# Nanobody substitutions at a charged helical site on an ABM domain protein

A surface rich in carboxylates is well hydrated, and a binder that covers it must make up for the water it displaces. The site considered here, on an ABM domain-containing protein from Candidatus Nanohaloarchaea, is largely helical and mixes such acidic side chains with lysines and a few nonpolar groups. All structures and binding outcomes below come from computation, and none is an experimental measurement.

Target sequence: MTDVKLSYCEVKPGKAEKLRSWYRELQQRSDEVEESLKHEKMFTETAFIQEYRDDKFLFVYMESEDINEAEEAGNEEKFDIDEEHHEVLNNCLTGDWSTLEAIGHMTSPER

Starting nanobody sequence: DVQLQASGGGSVQAGGSLRLSCVASQNIVEIARMGWYRQVPGSQRERVALIKGDKIKYAGSVEGRFTISRDNAKNSIYLQMNNLKPEDSAVYYCRALYDGVYWGQGTQVTVSS

A model of the two together, with the target as the first chain:
């Protein structure tokens, strides 16, 4: 049974491009990211930036067997890229995370 | 973007000393995780010393011989390298970790026996 979470946090002034650049770097360092996700048992993590008027938010969607356990494993910062990721987010985001209520999750049997 | 300028490399005989400097283009040295790394041709870049706030960590191979320090007024970090060995020969890089990972250009350290 897949567990899902969608959370968001406000982006500090001037940091949206830093976040885009960081996620681009993560895509280039895919082997390291894959090792981290495998350790956490995180199936997928997808980040979105929303810009509306003067407000900017980072949205993070996650899928795992157990999101709480996956997040606890990530907090161990077993790999250098985990520490880097947490530090970059801490310095680009205000830190006030909100979690949205999941009201439906439908997947194809062929996924 | 943060730019880092490393300097102070050179050639010395074993047992000698060198002091590396790294100046940042922005006032981030106090708040970023700063560090020194080194690389020999054909090898991966390896961590030498890290500093964040009052926390300092060294690679075991340099502990007791190298000292990392910070000068917030000059927006700089330093690496004092004492009792240098031929094994310390490498290109040395400074790194800042803050809202990204930023690298300076390398400075060559060569230690002859």
């Amino acid at each position: 049974m897949t567990d899902v979470k969608l959370s968001y946090c406000e982006v500090k002034p001037g940091k949206a491009e830093k976040l885009r650049s960081w996620y681009r770097e993560l895509q280039q360092r895919s082997d390291e990211v894959e090792e981290s996700l495998k350790h956490e048992k995180m199936f997928t993590e997808t980040a979105f930036i929303q810009e509306y008027r003067d407000d900017k938010f980072l949205f993070v969607y996650m899928e795992s067997e157990d999101i709480n356990e996956a997040e606890e494993a990530g907090n161990e910062e077993k790999f250098d890229i985990d520490e880097e990721h947490h530090e970059v987010l801490n310095n680009c985001l205000t830190g006030d995370w909100s979690t949205l209520e999941a009201i439906g999750h439908m997947t194809s049997p062929e996924r | 973007d943060v730019q880092l300028q490393a300097s102070g490399g050179g050639s010395v005989q074993a047992g000698g000393s060198l002091r590396l400097s790294c100046v940042a283009s922005q006032n981030i040295v106090e708040i970023a995780r700063m560090g020194w790394y080194r690389q020999v041709p054909g090898s991966q870049r390896e961590r030498v010393a890290l500093i964040k706030g009052d926390k300092i960590k060294y690679a075991g191979s340099v502990e007791g011989r190298f000292t990392i320090s910070r000068d917030n007024a000059k927006n700089s970090i330093y690496l004092q390298m004492n009792n240098l060995k031929p094994e310390d020969s490498a290109v040395y890089y400074c790194r800042a970790l803050y809202d990204g990972v930023y690298w300076g250009q390398g400075t060559q350290v060569t230690v002859s026996s």

Numbering is sequential along each chain and follows no antibody scheme. Each design is made from and compared with the current lead, initially the starting nanobody.

Design 1. Y98→L, in the binder's CDR3 loop, leaves predicted binding essentially unchanged. Like tyrosine, leucine rests against target N91 and makes a backbone hydrogen bond to it, which suggests that the ring and hydroxyl are dispensable. The current lead keeps Y98.

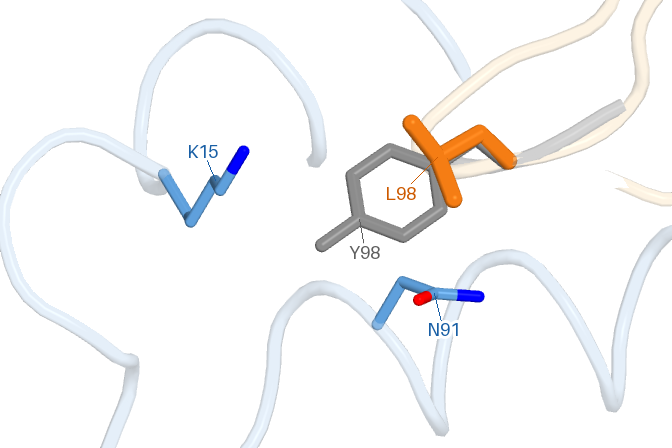
Binder Y98→L near target K15 and N91, with the old side chain gray, the new one orange and target residues blue. Here and below, any dashes link polar atoms that lie close in one sampled model; only those that persist from model to model count as bonds in the text.

Design 2. With Y98→D, computed binding goes down sharply. Tyrosine lies against target N91, whereas the aspartate variant cannot be placed reliably on the target. A short, charged side chain is plausibly a poor replacement for that packing surface.

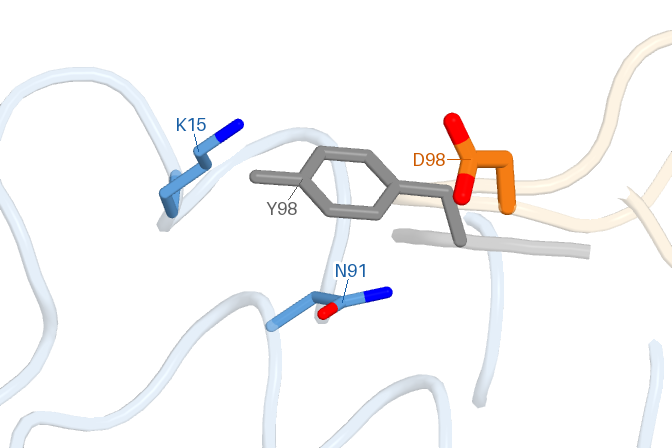
Binder Y98→D with target K15 and N91.

Design 3. R95→K, in CDR3, gives a predicted gain. Arginine only grazes target E84, while lysine lies against it and forms a salt bridge. Both are positive, so the benefit probably comes from fit, with the slimmer lysine bringing its charge to the carboxylate more easily. This design becomes the current lead.

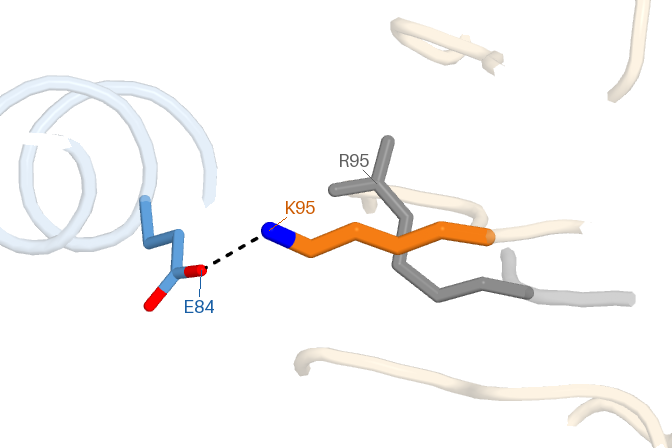
Binder R95→K beside target E84.

Design 4. Y98→F comes out about level in the prediction. Phenylalanine preserves the packing and backbone hydrogen bond at target N91, again suggesting little role for the hydroxyl. Binder L97 loses its contact with target E83 at no evident net cost. The substitution is not retained.

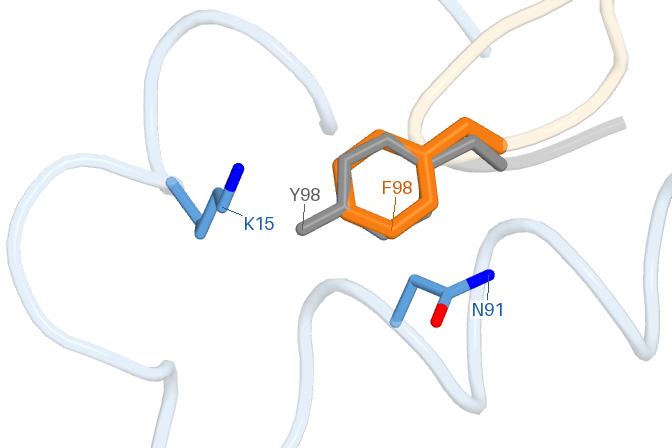
Binder Y98→F alongside target K15 and N91.

Design 5. D99→Q, in CDR3, brings a large predicted loss. Aspartate sits against target K15 and K18 and forms a salt bridge with K15; with glutamine, no dependable bound arrangement emerges. An amide can form hydrogen bonds but lacks the negative charge that these lysines appear to favor.

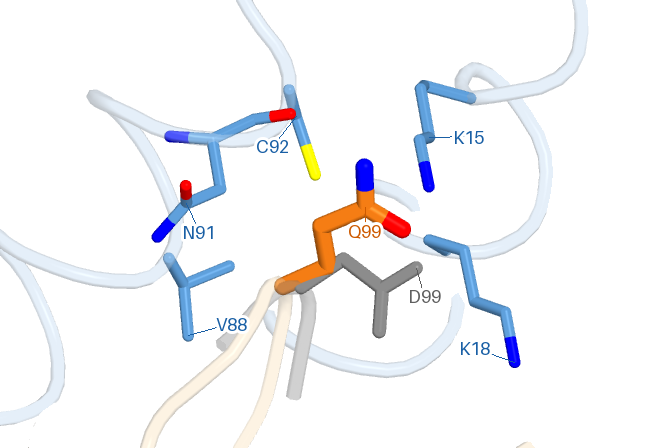
Binder D99→Q laid onto the earlier design's pose, near target K15, K18 and N91.

Design 6. G100→E, also in CDR3, comes out far behind in the prediction. Glycine makes only marginal contact with target V88, and the glutamate variant has no reliable placement. Added bulk, added charge or reduced backbone freedom could each be responsible.

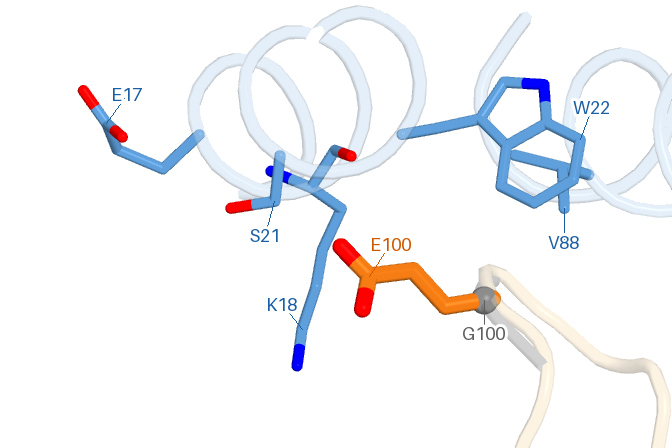
Binder G100→E overlaid on the earlier pose, with target E17, K18, S21, W22 and V88.

Design 7. After G100→F, predicted binding is about the same. In place of glycine's faint contact with target V88, the ring lies against target S21, W22 and E25. The position can therefore hold a large side chain, although the new packing may only repay the cost of replacing a flexible glycine. G100 stays in the current lead.

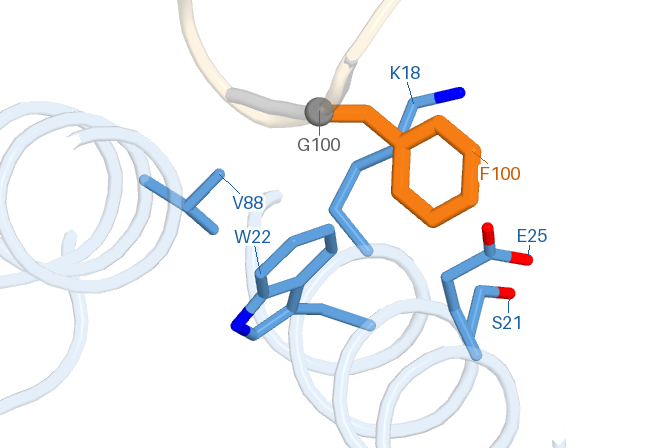
Binder G100→F among target K18, S21, W22, E25 and V88.

Design 8. Predicted binding is greatly reduced by V101→F in CDR3. Valine fits against target W22 and E84, whereas phenylalanine yields no trustworthy complex. Although a neighboring tryptophan can welcome an aromatic ring, the space here seems too tight for one.

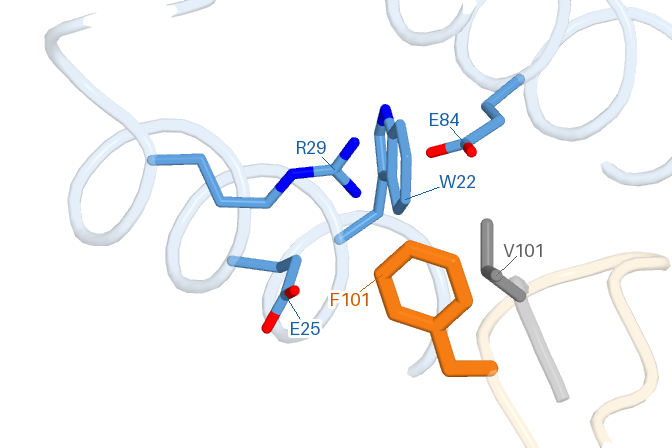
Binder V101→F with target W22, E25, R29 and E84.

Design 9. Y98→T produces a predicted loss. The backbone hydrogen bond to target N91 survives, but the packing against that residue disappears. Since leucine and phenylalanine keep both interactions without penalty, threonine is probably too short to supply the same nonpolar surface.

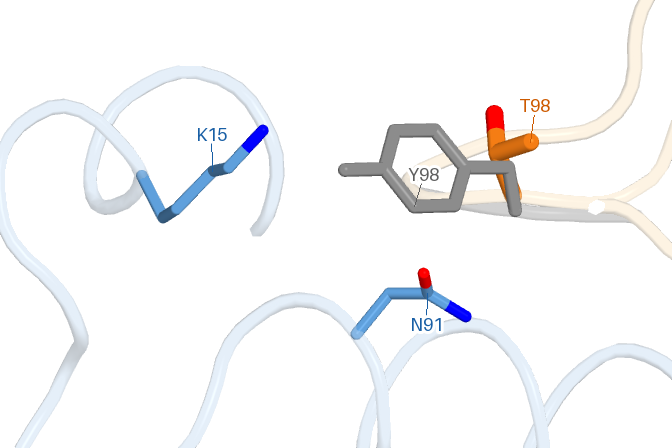
Binder Y98→T near target K15 and N91.

Design 10. Computed binding goes down with V101→L. Valine's close fit against target W22 and E84 gives way to glancing contacts with these residues and with target E25 and R29. Binder L97 also loses its packing against target E83. Together with design 8, this suggests that compact shape matters here in addition to hydrophobicity.

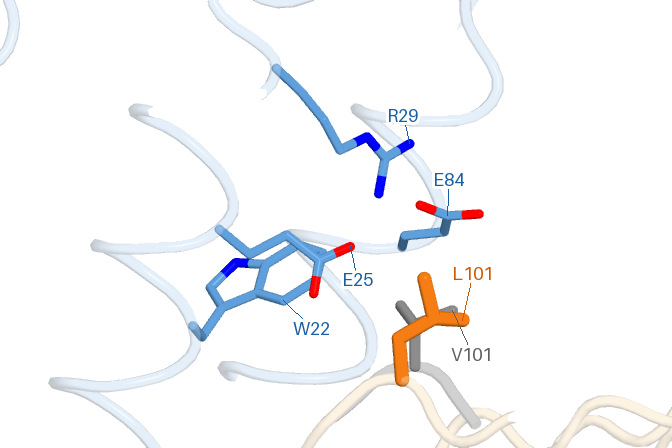
Binder V101→L beside target W22, E25, R29 and E84.

Design 11. Y98→E falls far behind in the prediction. Glutamate keeps both interactions with target N91, and although binder L97 loses contact with target E83, design 4 tolerates that same loss. The contacts thus do not explain the result. Both acids fare badly at this position, so negative charge may be costly near the acidic target helix.

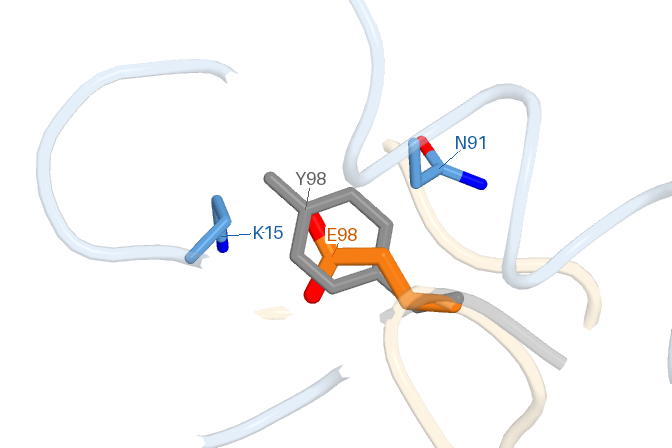
Binder Y98→E with target K15 and N91.

Design 12. With D99→Y, predicted binding is strongly reduced. The carboxylate that pairs with target K15 is removed, and the variant cannot be positioned with confidence. A large aromatic surface apparently does not compensate for the missing charge beside target K15 and K18.

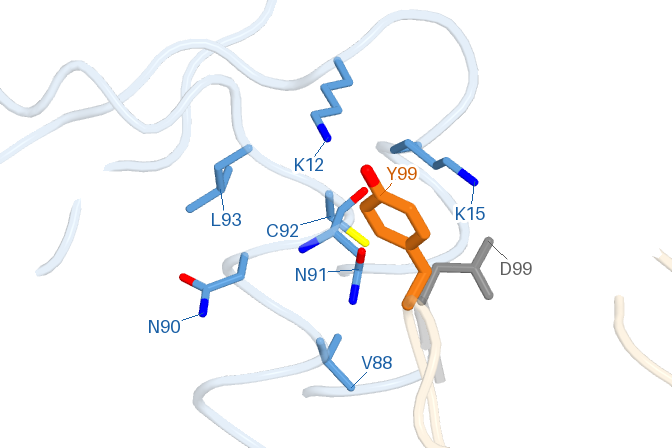
Binder D99→Y laid onto the earlier pose, near target K12, K15, V88 and N91.

Design 13. G100→I causes a large predicted loss. Glycine just brushes target V88, and no reliable complex is available to show what isoleucine does. Size alone is an unlikely cause because phenylalanine is tolerated. Branching next to the backbone may instead interfere with the loop's conformation.

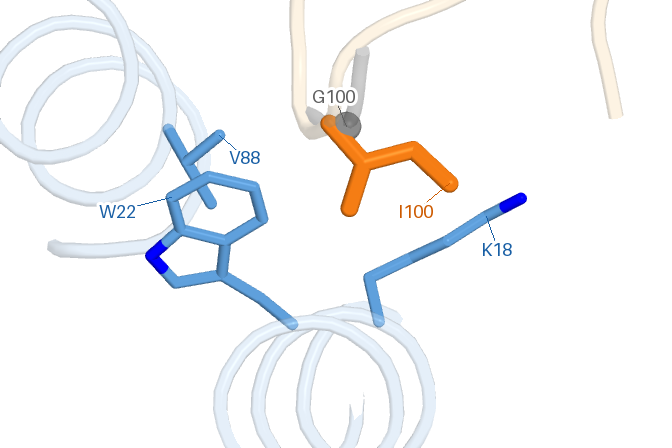
Binder G100→I superimposed on the earlier pose, with target K18, W22 and V88.

Design 14. For G100→D, computed binding drops steeply. Where glycine lightly contacts target V88, the placement of aspartate is uncertain. As with glutamate, the substitution may sacrifice glycine's flexibility without providing the compensating packing of a ring.

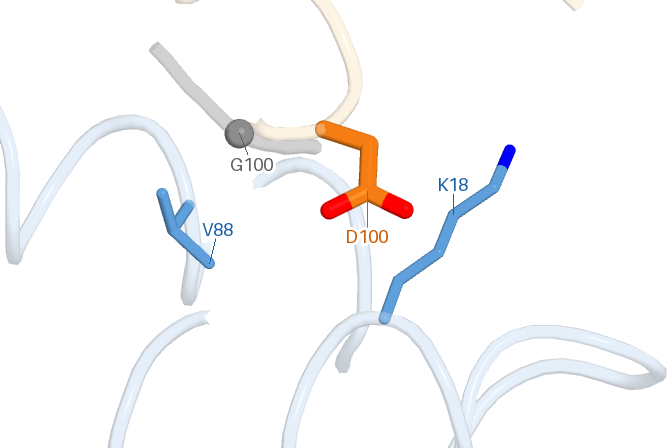
Binder G100→D near target K18 and V88.

Design 15. V29→S, in CDR1, comes out ahead in the prediction. Neither valine nor serine contacts the target consistently, but the interface changes elsewhere. Binder framework residue Y37 gains a hydrogen bond to target D80, and the backbone of binder Y98 gains one with the backbone of target V88. Salt bridges from binder R33 to target E83 and from binder K52 to target E87 are lost. The effect appears indirect, perhaps through a change in CDR1 that lets the nanobody settle differently. This design, which also carries K95, becomes the current lead.

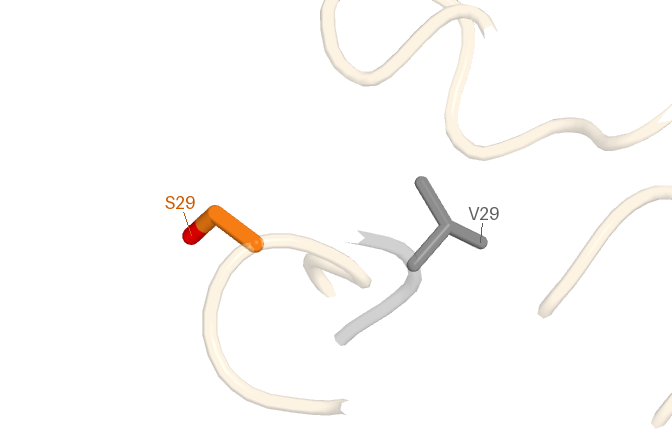
Binder V29→S with the old binder laid onto the new pose and no target residue close enough to draw.

Design 16. D99→R sends computed binding far down. Aspartate's salt bridge with target K15 is no longer possible, and the variant finds no convincing pose. Reversing the charge probably introduces repulsion from target K15 and K18.

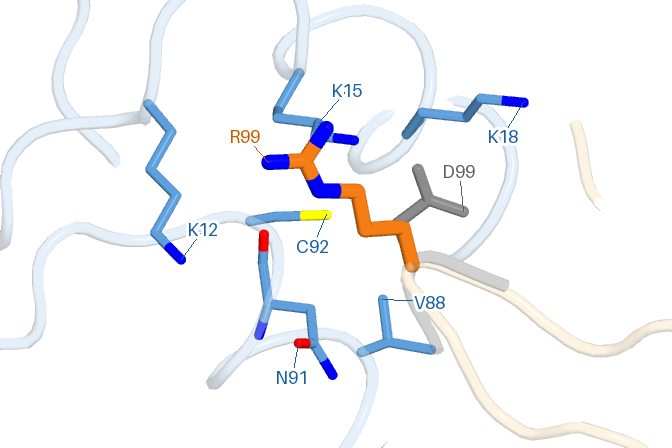
Binder D99→R overlaid on the earlier pose, near target K12, K15, K18 and N91.

Design 17. D99→Q, now made in the presence of S29, again gives a large predicted loss. Aspartate still contacts target K15 and K18 in the current lead, while the glutamine variant cannot be placed reliably. The hydrogen bonds gained in design 15 apparently do not relieve the need for this charge.

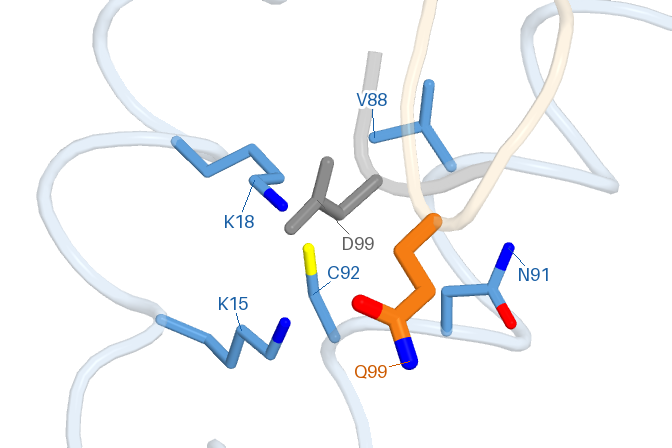
Binder D99→Q with target K15, K18, V88, N91 and C92.

The best design overall is design 15, V29→S/R95→K. Its predicted binding is greatly improved over that of the starting nanobody, although confidence in the modelled interface is moderate.

Final sequence: DVQLQASGGGSVQAGGSLRLSCVASQNISEIARMGWYRQVPGSQRERVALIKGDKIKYAGSVEGRFTISRDNAKNSIYLQMNNLKPEDSAVYYCKALYDGVYWGQGTQVTVSS

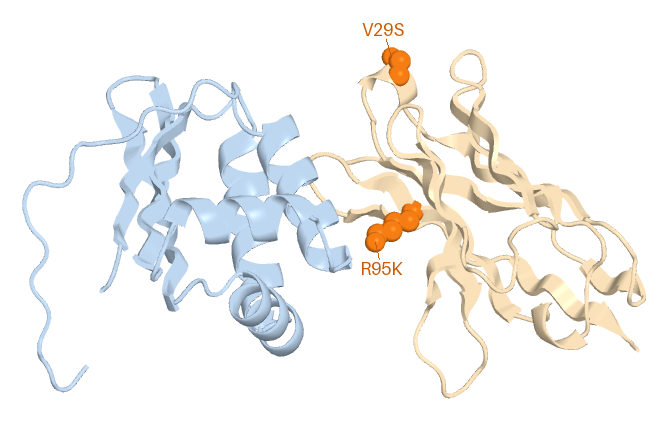
The final complex, with the target pale blue, the binder pale orange and the side chains changed by V29→S/R95→K as orange spheres.

The predictions favor a binder that matches both kinds of charge on this target. On the acidic side, binder K95 pairs with target E84 and is preferred over arginine. Further salt bridges join binder R33 to target E77 and E87, binder R47 to target D80 and E83, and binder K52 to target E77. Binder Y37 hydrogen bonds to target D80, and binder L97 lies across target E83, E84 and E87. On the basic side, binder D1 and Y102 engage target K18. Apart from K95, these positions are not varied, so their importance is inferred from contacts alone. Binder position 99 favors aspartate opposite target K15, with large predicted losses for glutamine, tyrosine and arginine.

Around these charges, the predictions favor particular shapes. Binder position 98 suits a sizeable uncharged side chain against target N91, whether tyrosine, phenylalanine or leucine, and disfavors threonine and especially the acids. Position 100 accepts glycine or phenylalanine, but neither isoleucine nor an acid. Position 101 favors compact valine against target W22 and E84 over the larger leucine and phenylalanine, and position 29, away from direct contact, favors serine over valine. Within binder residues 98 to 100, the modelled preference for negative charge is strictly local: keep it at 99 and avoid it on either side.